A phenylalanine on a β-strand lay at the heart of this binding site, within reach of all three loops of a nanobody. It belonged to the target, a DUF956 family protein from Lactococcus sp. NH2-7C, whose sequence here may represent just one domain.

Target sequence: MELTAAASALIGAAVSGKLELGDEGFVFHYGKQNGGSSLFFAWSEIDKLELSISFRGRLKKIFAVFVRGNVFRFTSDEVSPILKLMRERIGSSKMIRARNLFSPFVIFGK

Starting nanobody: QVQLVESGGGLVQAGGSLRLSCAASGATLSRYVVTWFRQAPGKEREFVAAVGKSGSFTTYLPSVKGRFTISRDNAKNTVYLQMSSLKPEDTAVYYCGGKRQSGYVNLDDPDYWGQGTQVTVSS

Modelled complex:
Amino acid sequence: MELTAAASALIGAAVSGKLELGDEGFVFHYGKQNGGSSLFFAWSEIDKLELSISFRGRLKKIFAVFVRGNVFRFTSDEVSPILKLMRERIGSSKMIRARNLFSPFVIFGK
Amino acid sequence: QVQLVESGGGLVQAGGSLRLSCAASGATLSRYVVTWFRQAPGKEREFVAAVGKSGSFTTYLPSVKGRFTISRDNAKNTVYLQMSSLKPEDTAVYYCGGKRQSGYVNLDDPDYWGQGTQVTVSS
Repeated sequence: MELTAAASALIGAAVSGKLELGDEGFVFHYGKQNGGSSLFFAWSEIDKLELSISFRGRLKKIFAVFVRGNVFRFTSDEVSPILKLMRERIGSSKMIRARNLFSPFVIFGK
Repeated sequence: QVQLVESGGGLVQAGGSLRLSCAASGATLSRYVVTWFRQAPGKEREFVAAVGKSGSFTTYLPSVKGRFTISRDNAKNTVYLQMSSLKPEDTAVYYCGGKRQSGYVNLDDPDYWGQGTQVTVSS
């Protein structure tokens, strides 16, 4: 199952781009005006995904991908279908709720 | 010693087809994400297509999507770029590059590059 979605990533600064999810992994494309690059993440290399849920139970638009000691944070209006597909690929045991309990953004975010 | 060698380039009329090959020695390509790039004179190098280790994931430059197909044959240690419906703007030197998959991979920064093969598309 494939999915293409607009997304932003926090790579030093916030950059706008596109996620393209496929059978082997996903790629994040961003334009040359931001340094120009495509980052590929194989499902088999992902250690875990952290998702954020507000104290009212709403899924926030941000998620983090942990890969071999690196963390990549993405935002997308399509976070729900993105995370559903990622869960199907890496398994529910690797889908972790963020433990940032002392952050005002986690507590007071939307 | 890892070496990548491109082949299959040449002169072709607009609307024609070519198949480029990227053959590796000194490494097993099945551990690598392979990317094709191209560079025309006076232009910056441009991403064209990439294929994941198994061959089941591919991504393309929008202007070539539907005309070019990247594939791999891990038994032959070779990656291909099938180019169809070629246009004069596809004229460039085409390079393959390999990046070993370890965590995430920056597709624009391969560890190894080939020498390139010239593709020229005439009107």

Every structure and change in binding described here was a computed prediction, and none was measured. Residues are numbered sequentially along each chain, with no antibody numbering scheme.

That phenylalanine was F40. The nanobody's CDR3 ran alongside its strand, with V105 and L107 pairing backbone to backbone with the target's F40 and S38. CDR2 gripped a target loop around E24, while V33 of CDR1 rested on F40. Each round mutated the best design so far, the incumbent, and was judged against it.

The first round combined S56→K and T59→V in CDR2. S56 had only grazed the target's D23 and E24, whereas T59 hydrogen-bonded to its E20 and H29. The pair was predicted to bind more weakly. K56 merely brushed D23, and V59 made only faint contacts. Valine has threonine's shape without its hydroxyl, so the lost hydrogen bonds were the likely cost, although the lysine may have contributed.

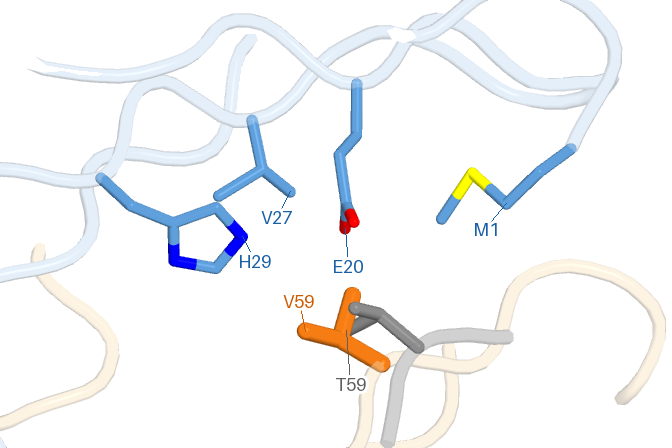
T59→V beside target M1, E20, V27 and H29, with the old side chain gray, the new one orange and the target's residues blue. Throughout, dashed lines are the polar contacts of just the one model drawn; the text follows the consensus of the predictions, so the two can differ.

Round two brought S54→T and S102→R. S54 had hydrogen-bonded to the target's E24 through both backbone and side chain, and S102 had lain at the fringe of its E45 and R68. These mutations were expected to help, and the variant became the incumbent. T54 kept the bonds and added packing against E24, while R102 stayed peripheral. Threonine's extra methyl group offered a plausible explanation, but neither mutation was tested alone.

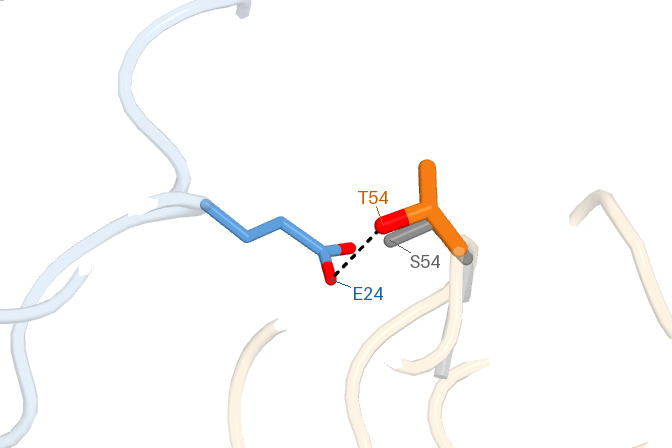
S54→T next to target E24.

Next came K53→A and F57→S. The backbone of K53 had bonded to the target's E24, and F57 had covered the stretch from G22 to V27, along with F40. Binding was predicted to be far worse, and the nanobody could not be placed reliably. Shortening both side chains may have left CDR2 with too little reach toward the target.

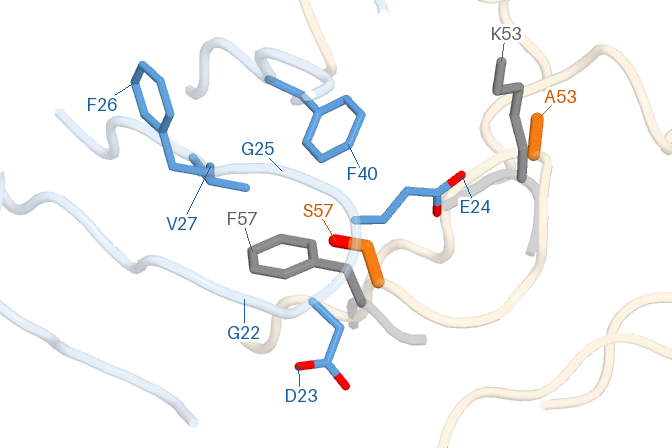
F57→S and K53→A, with target G22 through V27 and F40.

In round four, G52→R altered a residue that scarcely met the target's E24, and V105→M altered one paired with the backbone of F40. The variant was predicted to bind much more weakly, with no trustworthy arrangement of the complex. A charge near the hydrophobic F40 patch could have been responsible, as could the loss of valine's preference for a strand conformation.

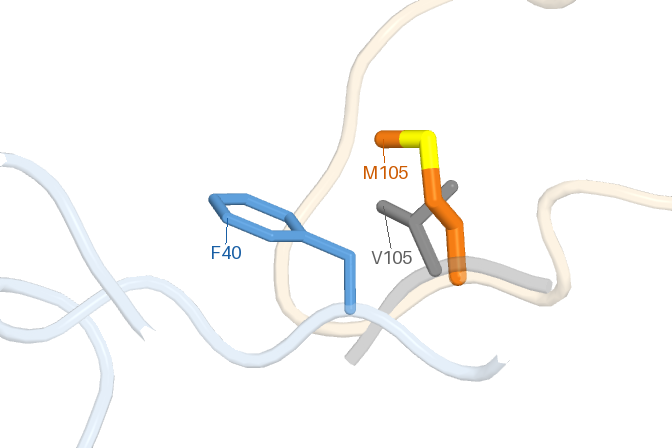
V105→M beside target F40.

V33→G and T59→S followed. V33 had leaned on the target's F40, and T59 had packed against V27 and H29 while bonding to E20 and H29. This combination was expected to hurt badly, and it left the binding mode unresolved. Serine retains a hydroxyl, but both mutations removed hydrocarbon, and glycine may also have loosened the nanobody's own fold.

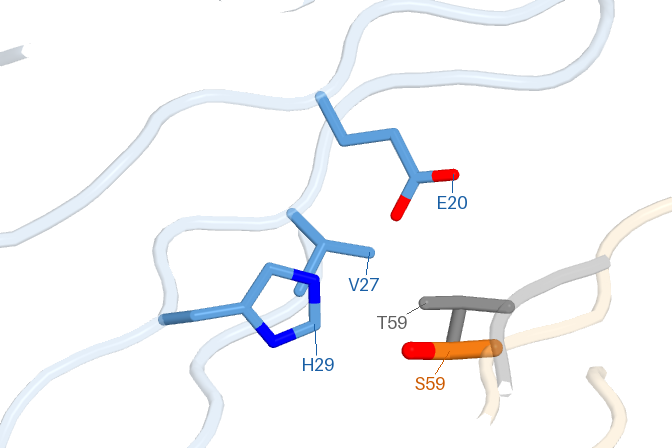
T59→S among target E20, V27 and H29.

Round six paired F57→L, at the ring lying across the target's E24 loop, with Q101→H, where glutamine had packed against the target's F40, A42 and E45. The prediction was for far weaker binding. No dependable structure of the complex emerged, so contacts could not say whether the smaller leucine or the stiffer histidine was the greater problem.

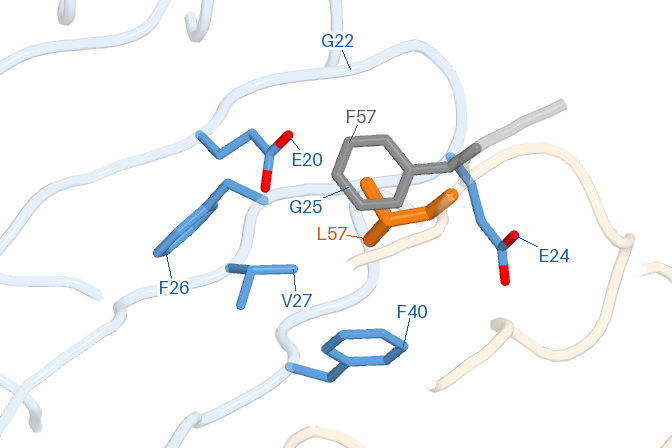
F57→L with target E20, G22, E24 through V27 and F40.

G103→A was tried alone in round seven, at a CDR3 glycine whose backbone bonded to the target's E45. It was expected to hurt severely, and the nanobody no longer had a well-defined position. Such a response to a methyl group suggested that this spot was cramped, or that the loop favored backbone angles easiest for glycine.

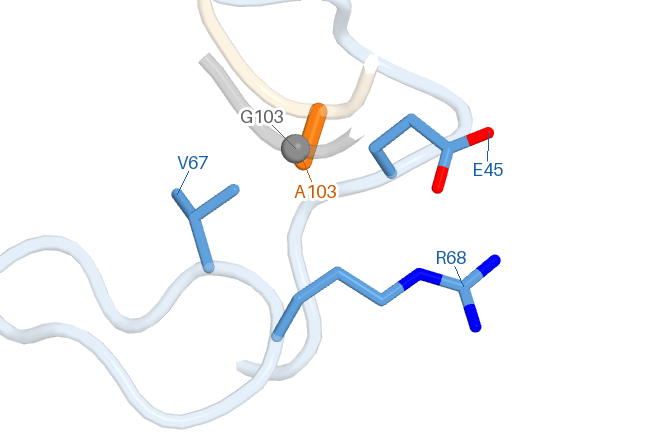
G103→A near target E45, V67 and R68.

Round eight made T54→N and G103→E, changing residues that hydrogen-bonded to the target's E24 and E45, respectively. The design was predicted to bind far worse and yielded no credible complex. Glutamate would have added both bulk and a like charge near E45, though a cost from the asparagine could not be excluded.

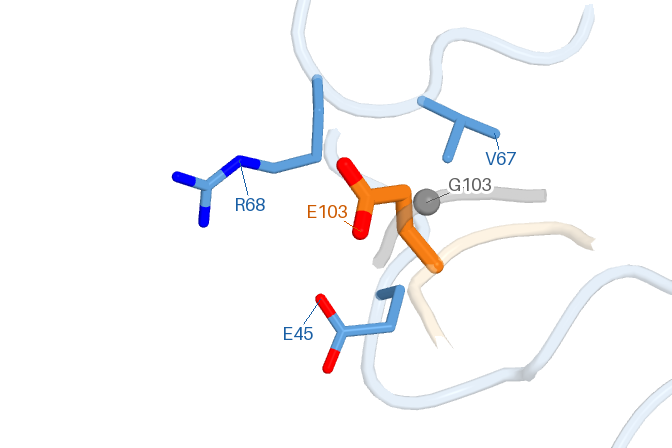
G103→E near target E45, V67 and R68.

Round nine introduced R31→D, at a CDR1 position with no persistent target contact, and F57→Q, again replacing the ring that spanned the E24 loop and F40. This variant was predicted to bind more tightly and took over as the incumbent. D31 remained out of contact. Q57 gave up the packing on F26, V27 and F40, but hydrogen-bonded to the target's backbone at D23, E24 and G25. A long side chain ending in an amide can satisfy exposed loop backbone in a way that leucine cannot and serine may be too short to manage. That was the likelier source of the gain, although R31→D could have acted indirectly.

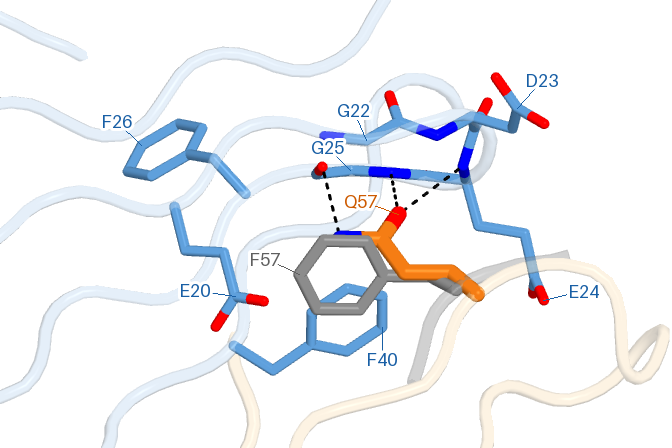
F57→Q with target E20, G22 through F26 and F40.

D108→E, in round ten, lengthened a CDR3 side chain that had bonded to the backbone of the target's S38. Much weaker binding was predicted. E108 kept that bond and even added contacts with S37 and S38, but across the interface the K53 bond to E24, the Q57 bond to D23 and the Q101 packing on A42 disappeared. The longer side chain may have nudged the whole nanobody, trading distant contacts for local ones.

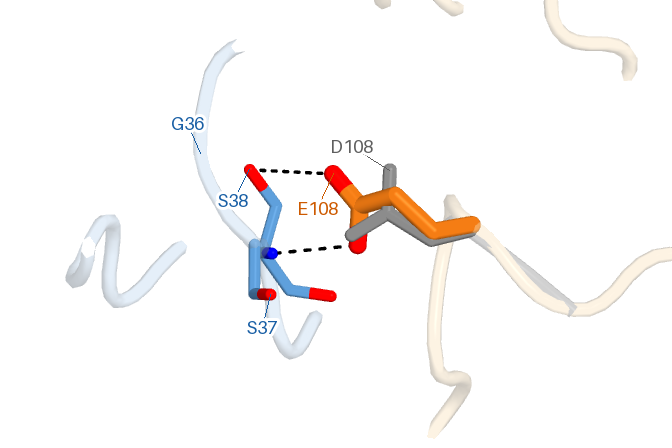
D108→E alongside target G36, S37 and S38.

Round eleven combined Q101→R and L107→F. Q101 had rested against the target's F40, A42 and E45, while L107 had paired with the S38 backbone and packed on S38 and F40. The mutations were expected to hurt substantially. F107 preserved those contacts and reached V27, but R101 lost steady contact with the target, and D108 switched its bond from the S38 backbone to S37. Either the disengaged arginine or a shift caused by the larger ring could have accounted for this.

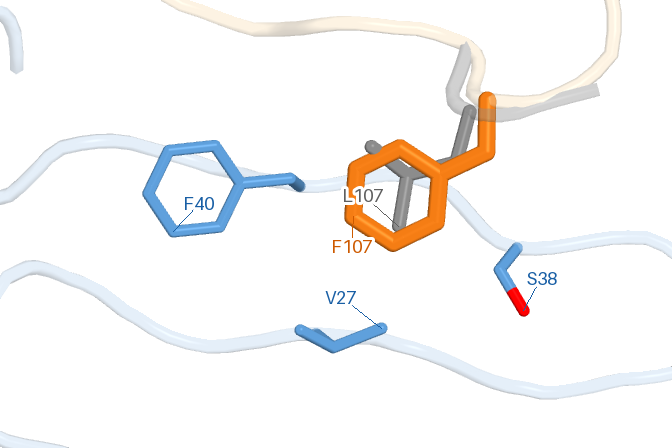
L107→F among target V27, S38 and F40.

R102→P changed a residue that only skimmed the target's E45. The nanobody was predicted to bind worse. P102 was just as peripheral, and the binder's G55 and V105 actually gained contacts, so the interface did not explain the result. Proline may have constrained the backbone leading into G103.

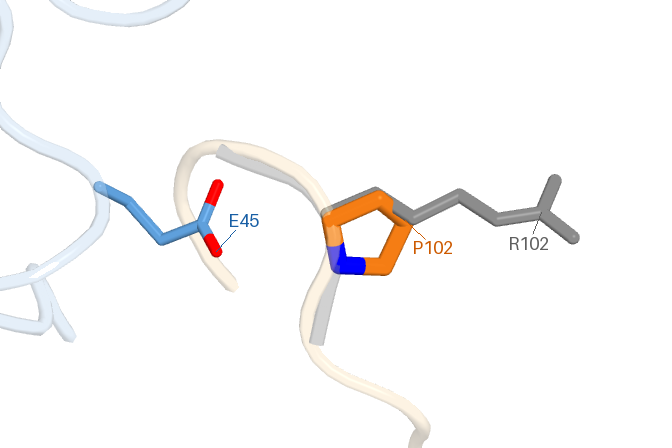
R102→P beside target E45.

Round thirteen tried T54→S, reverting the threonine that bonded to and packed on the target's E24, together with G103→R at the glycine bonded to E45. Binding was predicted to weaken sharply, and the placement became uncertain. Serine had supported a complex in the starting design, so suspicion fell on the arginine, whose bulk probably outweighed any attraction to E45.

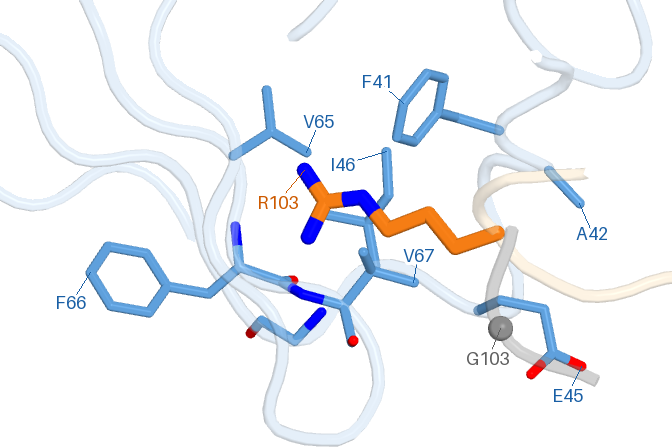
G103→R laid onto the earlier design's pose, with target F41, A42, E45 through D47 and V65 through V67.

Y104→K and N106→D came next, both in CDR3. Y104 had nestled among the target's L39, F41, N70 and F72, and N106 had packed on L39. The pair was predicted to bind far more weakly, with no settled binding mode. Putting a charged lysine where a ring had met mostly hydrophobic neighbors looked costly, though this round could not separate the mutations.

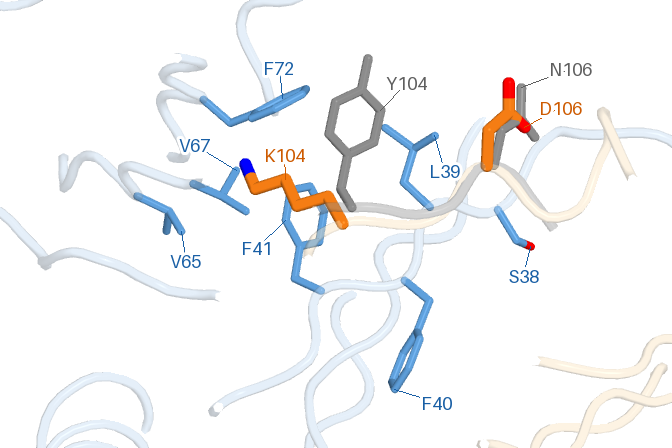
Y104→K and N106→D laid onto the earlier design's pose, with target S38 through F41, V65, V67 and F72.

Round fifteen made the single mutation G52→F, at the glycine that had hardly touched the target's E24. It was predicted to bind better, giving a new incumbent. F52 packed on the target's V27 and F40, the hydrophobic surface vacated when F57 became glutamine, and probably gained by covering it again. Neighboring contacts rearranged: the binder's G55 bonded to E24 and V105 packed on F40, while V33 left F40, Q101 left A42 and the Q57 backbone released E24.

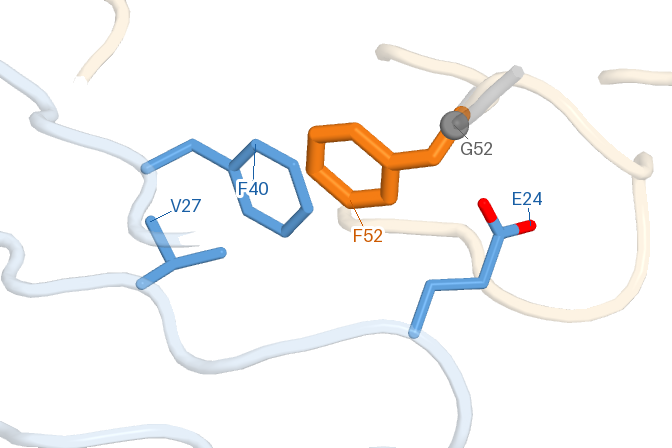
G52→F with target E24, V27 and F40.

In round sixteen, F52→R replaced the ring on the target's V27 and F40, and S56→L replaced a serine that now bonded to E24. This was expected to hurt greatly, and no convincing complex was found. Both designs carrying R52 had now fared this way, consistent with a hydrophobic patch that disfavored charge, but each had a second mutation, here one that removed a hydroxyl.

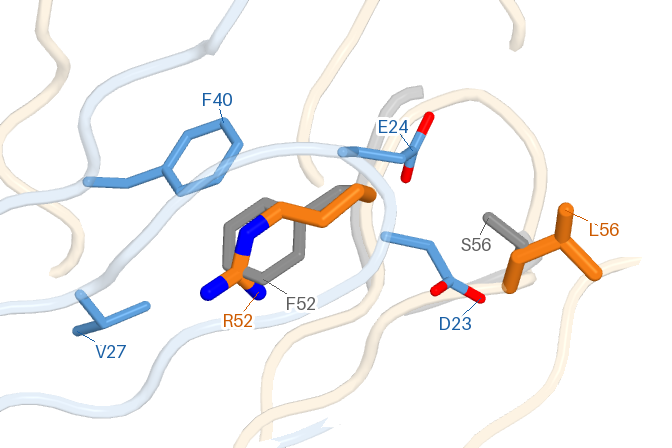
F52→R and S56→L with target D23, E24, V27 and F40.

Round seventeen joined T54→A with G103→S, again at the residues bonded to the target's E24 and E45. The variant was predicted to bind more weakly. A54 kept its backbone bond and packing but lacked the side-chain bond to E24, and S103 packed on R68 while losing the bond to E45. Either loss could have mattered. The complex survived, showing that a small side chain could be accommodated at 103 in this background, though apparently not in glycine's arrangement.

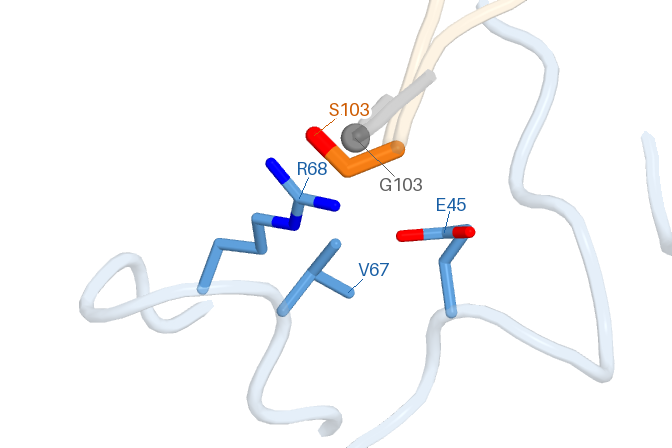
G103→S near target E45, V67 and R68.

N106→D returned on its own, at the residue packed against the target's L39. Predicted binding was essentially unchanged, and the incumbent stayed. D106 packed on L39 just as asparagine had, presumably because their shapes are so similar. This pointed to Y104→K as the main problem in round fourteen, although the incumbent had changed since then.

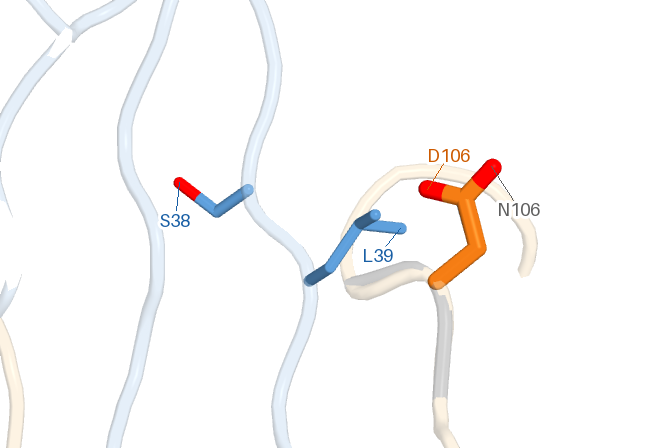
N106→D beside target S38 and L39.

Round nineteen tested K53→R and Y104→N. K53 had bonded to the target's E24 through its backbone, and Y104 had packed on F41, N70 and F72. Together they were expected to hurt. R53 kept the backbone bond, while N104 still touched F41 and F72 but no longer reached N70. A small polar side chain probably filled this recess less well than tyrosine, though the arginine was not tested separately.

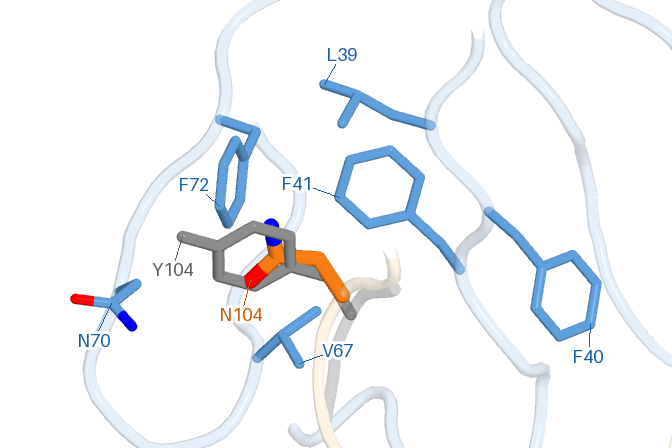
Y104→N with target L39, F40, F41, V67, N70 and F72.

The best design overall was therefore the one from round fifteen, carrying R31→D, G52→F, S54→T, F57→Q and S102→R. It had a confidently modelled interface and was predicted to bind far more tightly than the starting nanobody.

Final nanobody: QVQLVESGGGLVQAGGSLRLSCAASGATLSDYVVTWFRQAPGKEREFVAAVFKTGSQTTYLPSVKGRFTISRDNAKNTVYLQMSSLKPEDTAVYYCGGKRQRGYVNLDDPDYWGQGTQVTVSS

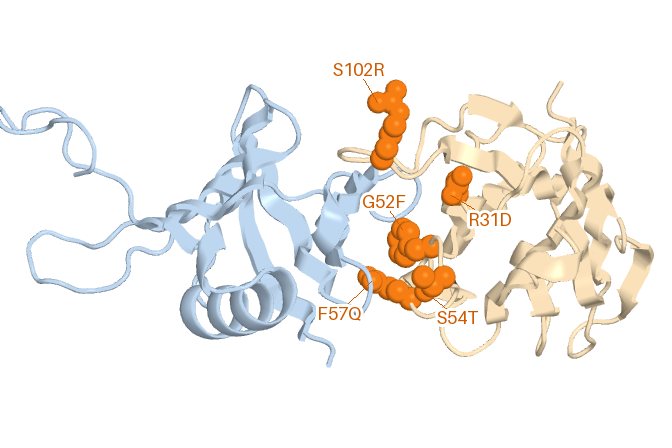
The whole final complex, with the target pale blue, the binder pale orange and the side chains that differ from the start as orange spheres.

For this target, the predictions favored a hydrophobic center with polar contacts around it. The target's V27 and F40 were best covered by an aromatic ring at binder position 52, with V105 and L107 packing on F40 and pairing with the backbone of its strand. The E24 loop suited hydrogen-bonding partners: hydroxyls at 54 and 56, glutamine at 57, and the CDR2 backbone itself. Threonine at 59 served the target's E20 and H29, glutamine at 101 lay against F40, and tyrosine at 104 fitted among F41, N70 and F72.

The clearest single-mutation evidence favored keeping glycine at 103, next to the target's E45, keeping the short aspartate at 108, and avoiding proline at 102, while 106 accepted either asparagine or aspartate. Paired mutations argued more tentatively against charge at 52 or 104, against replacing glutamine at 101, and against removing the CDR2 hydroxyls.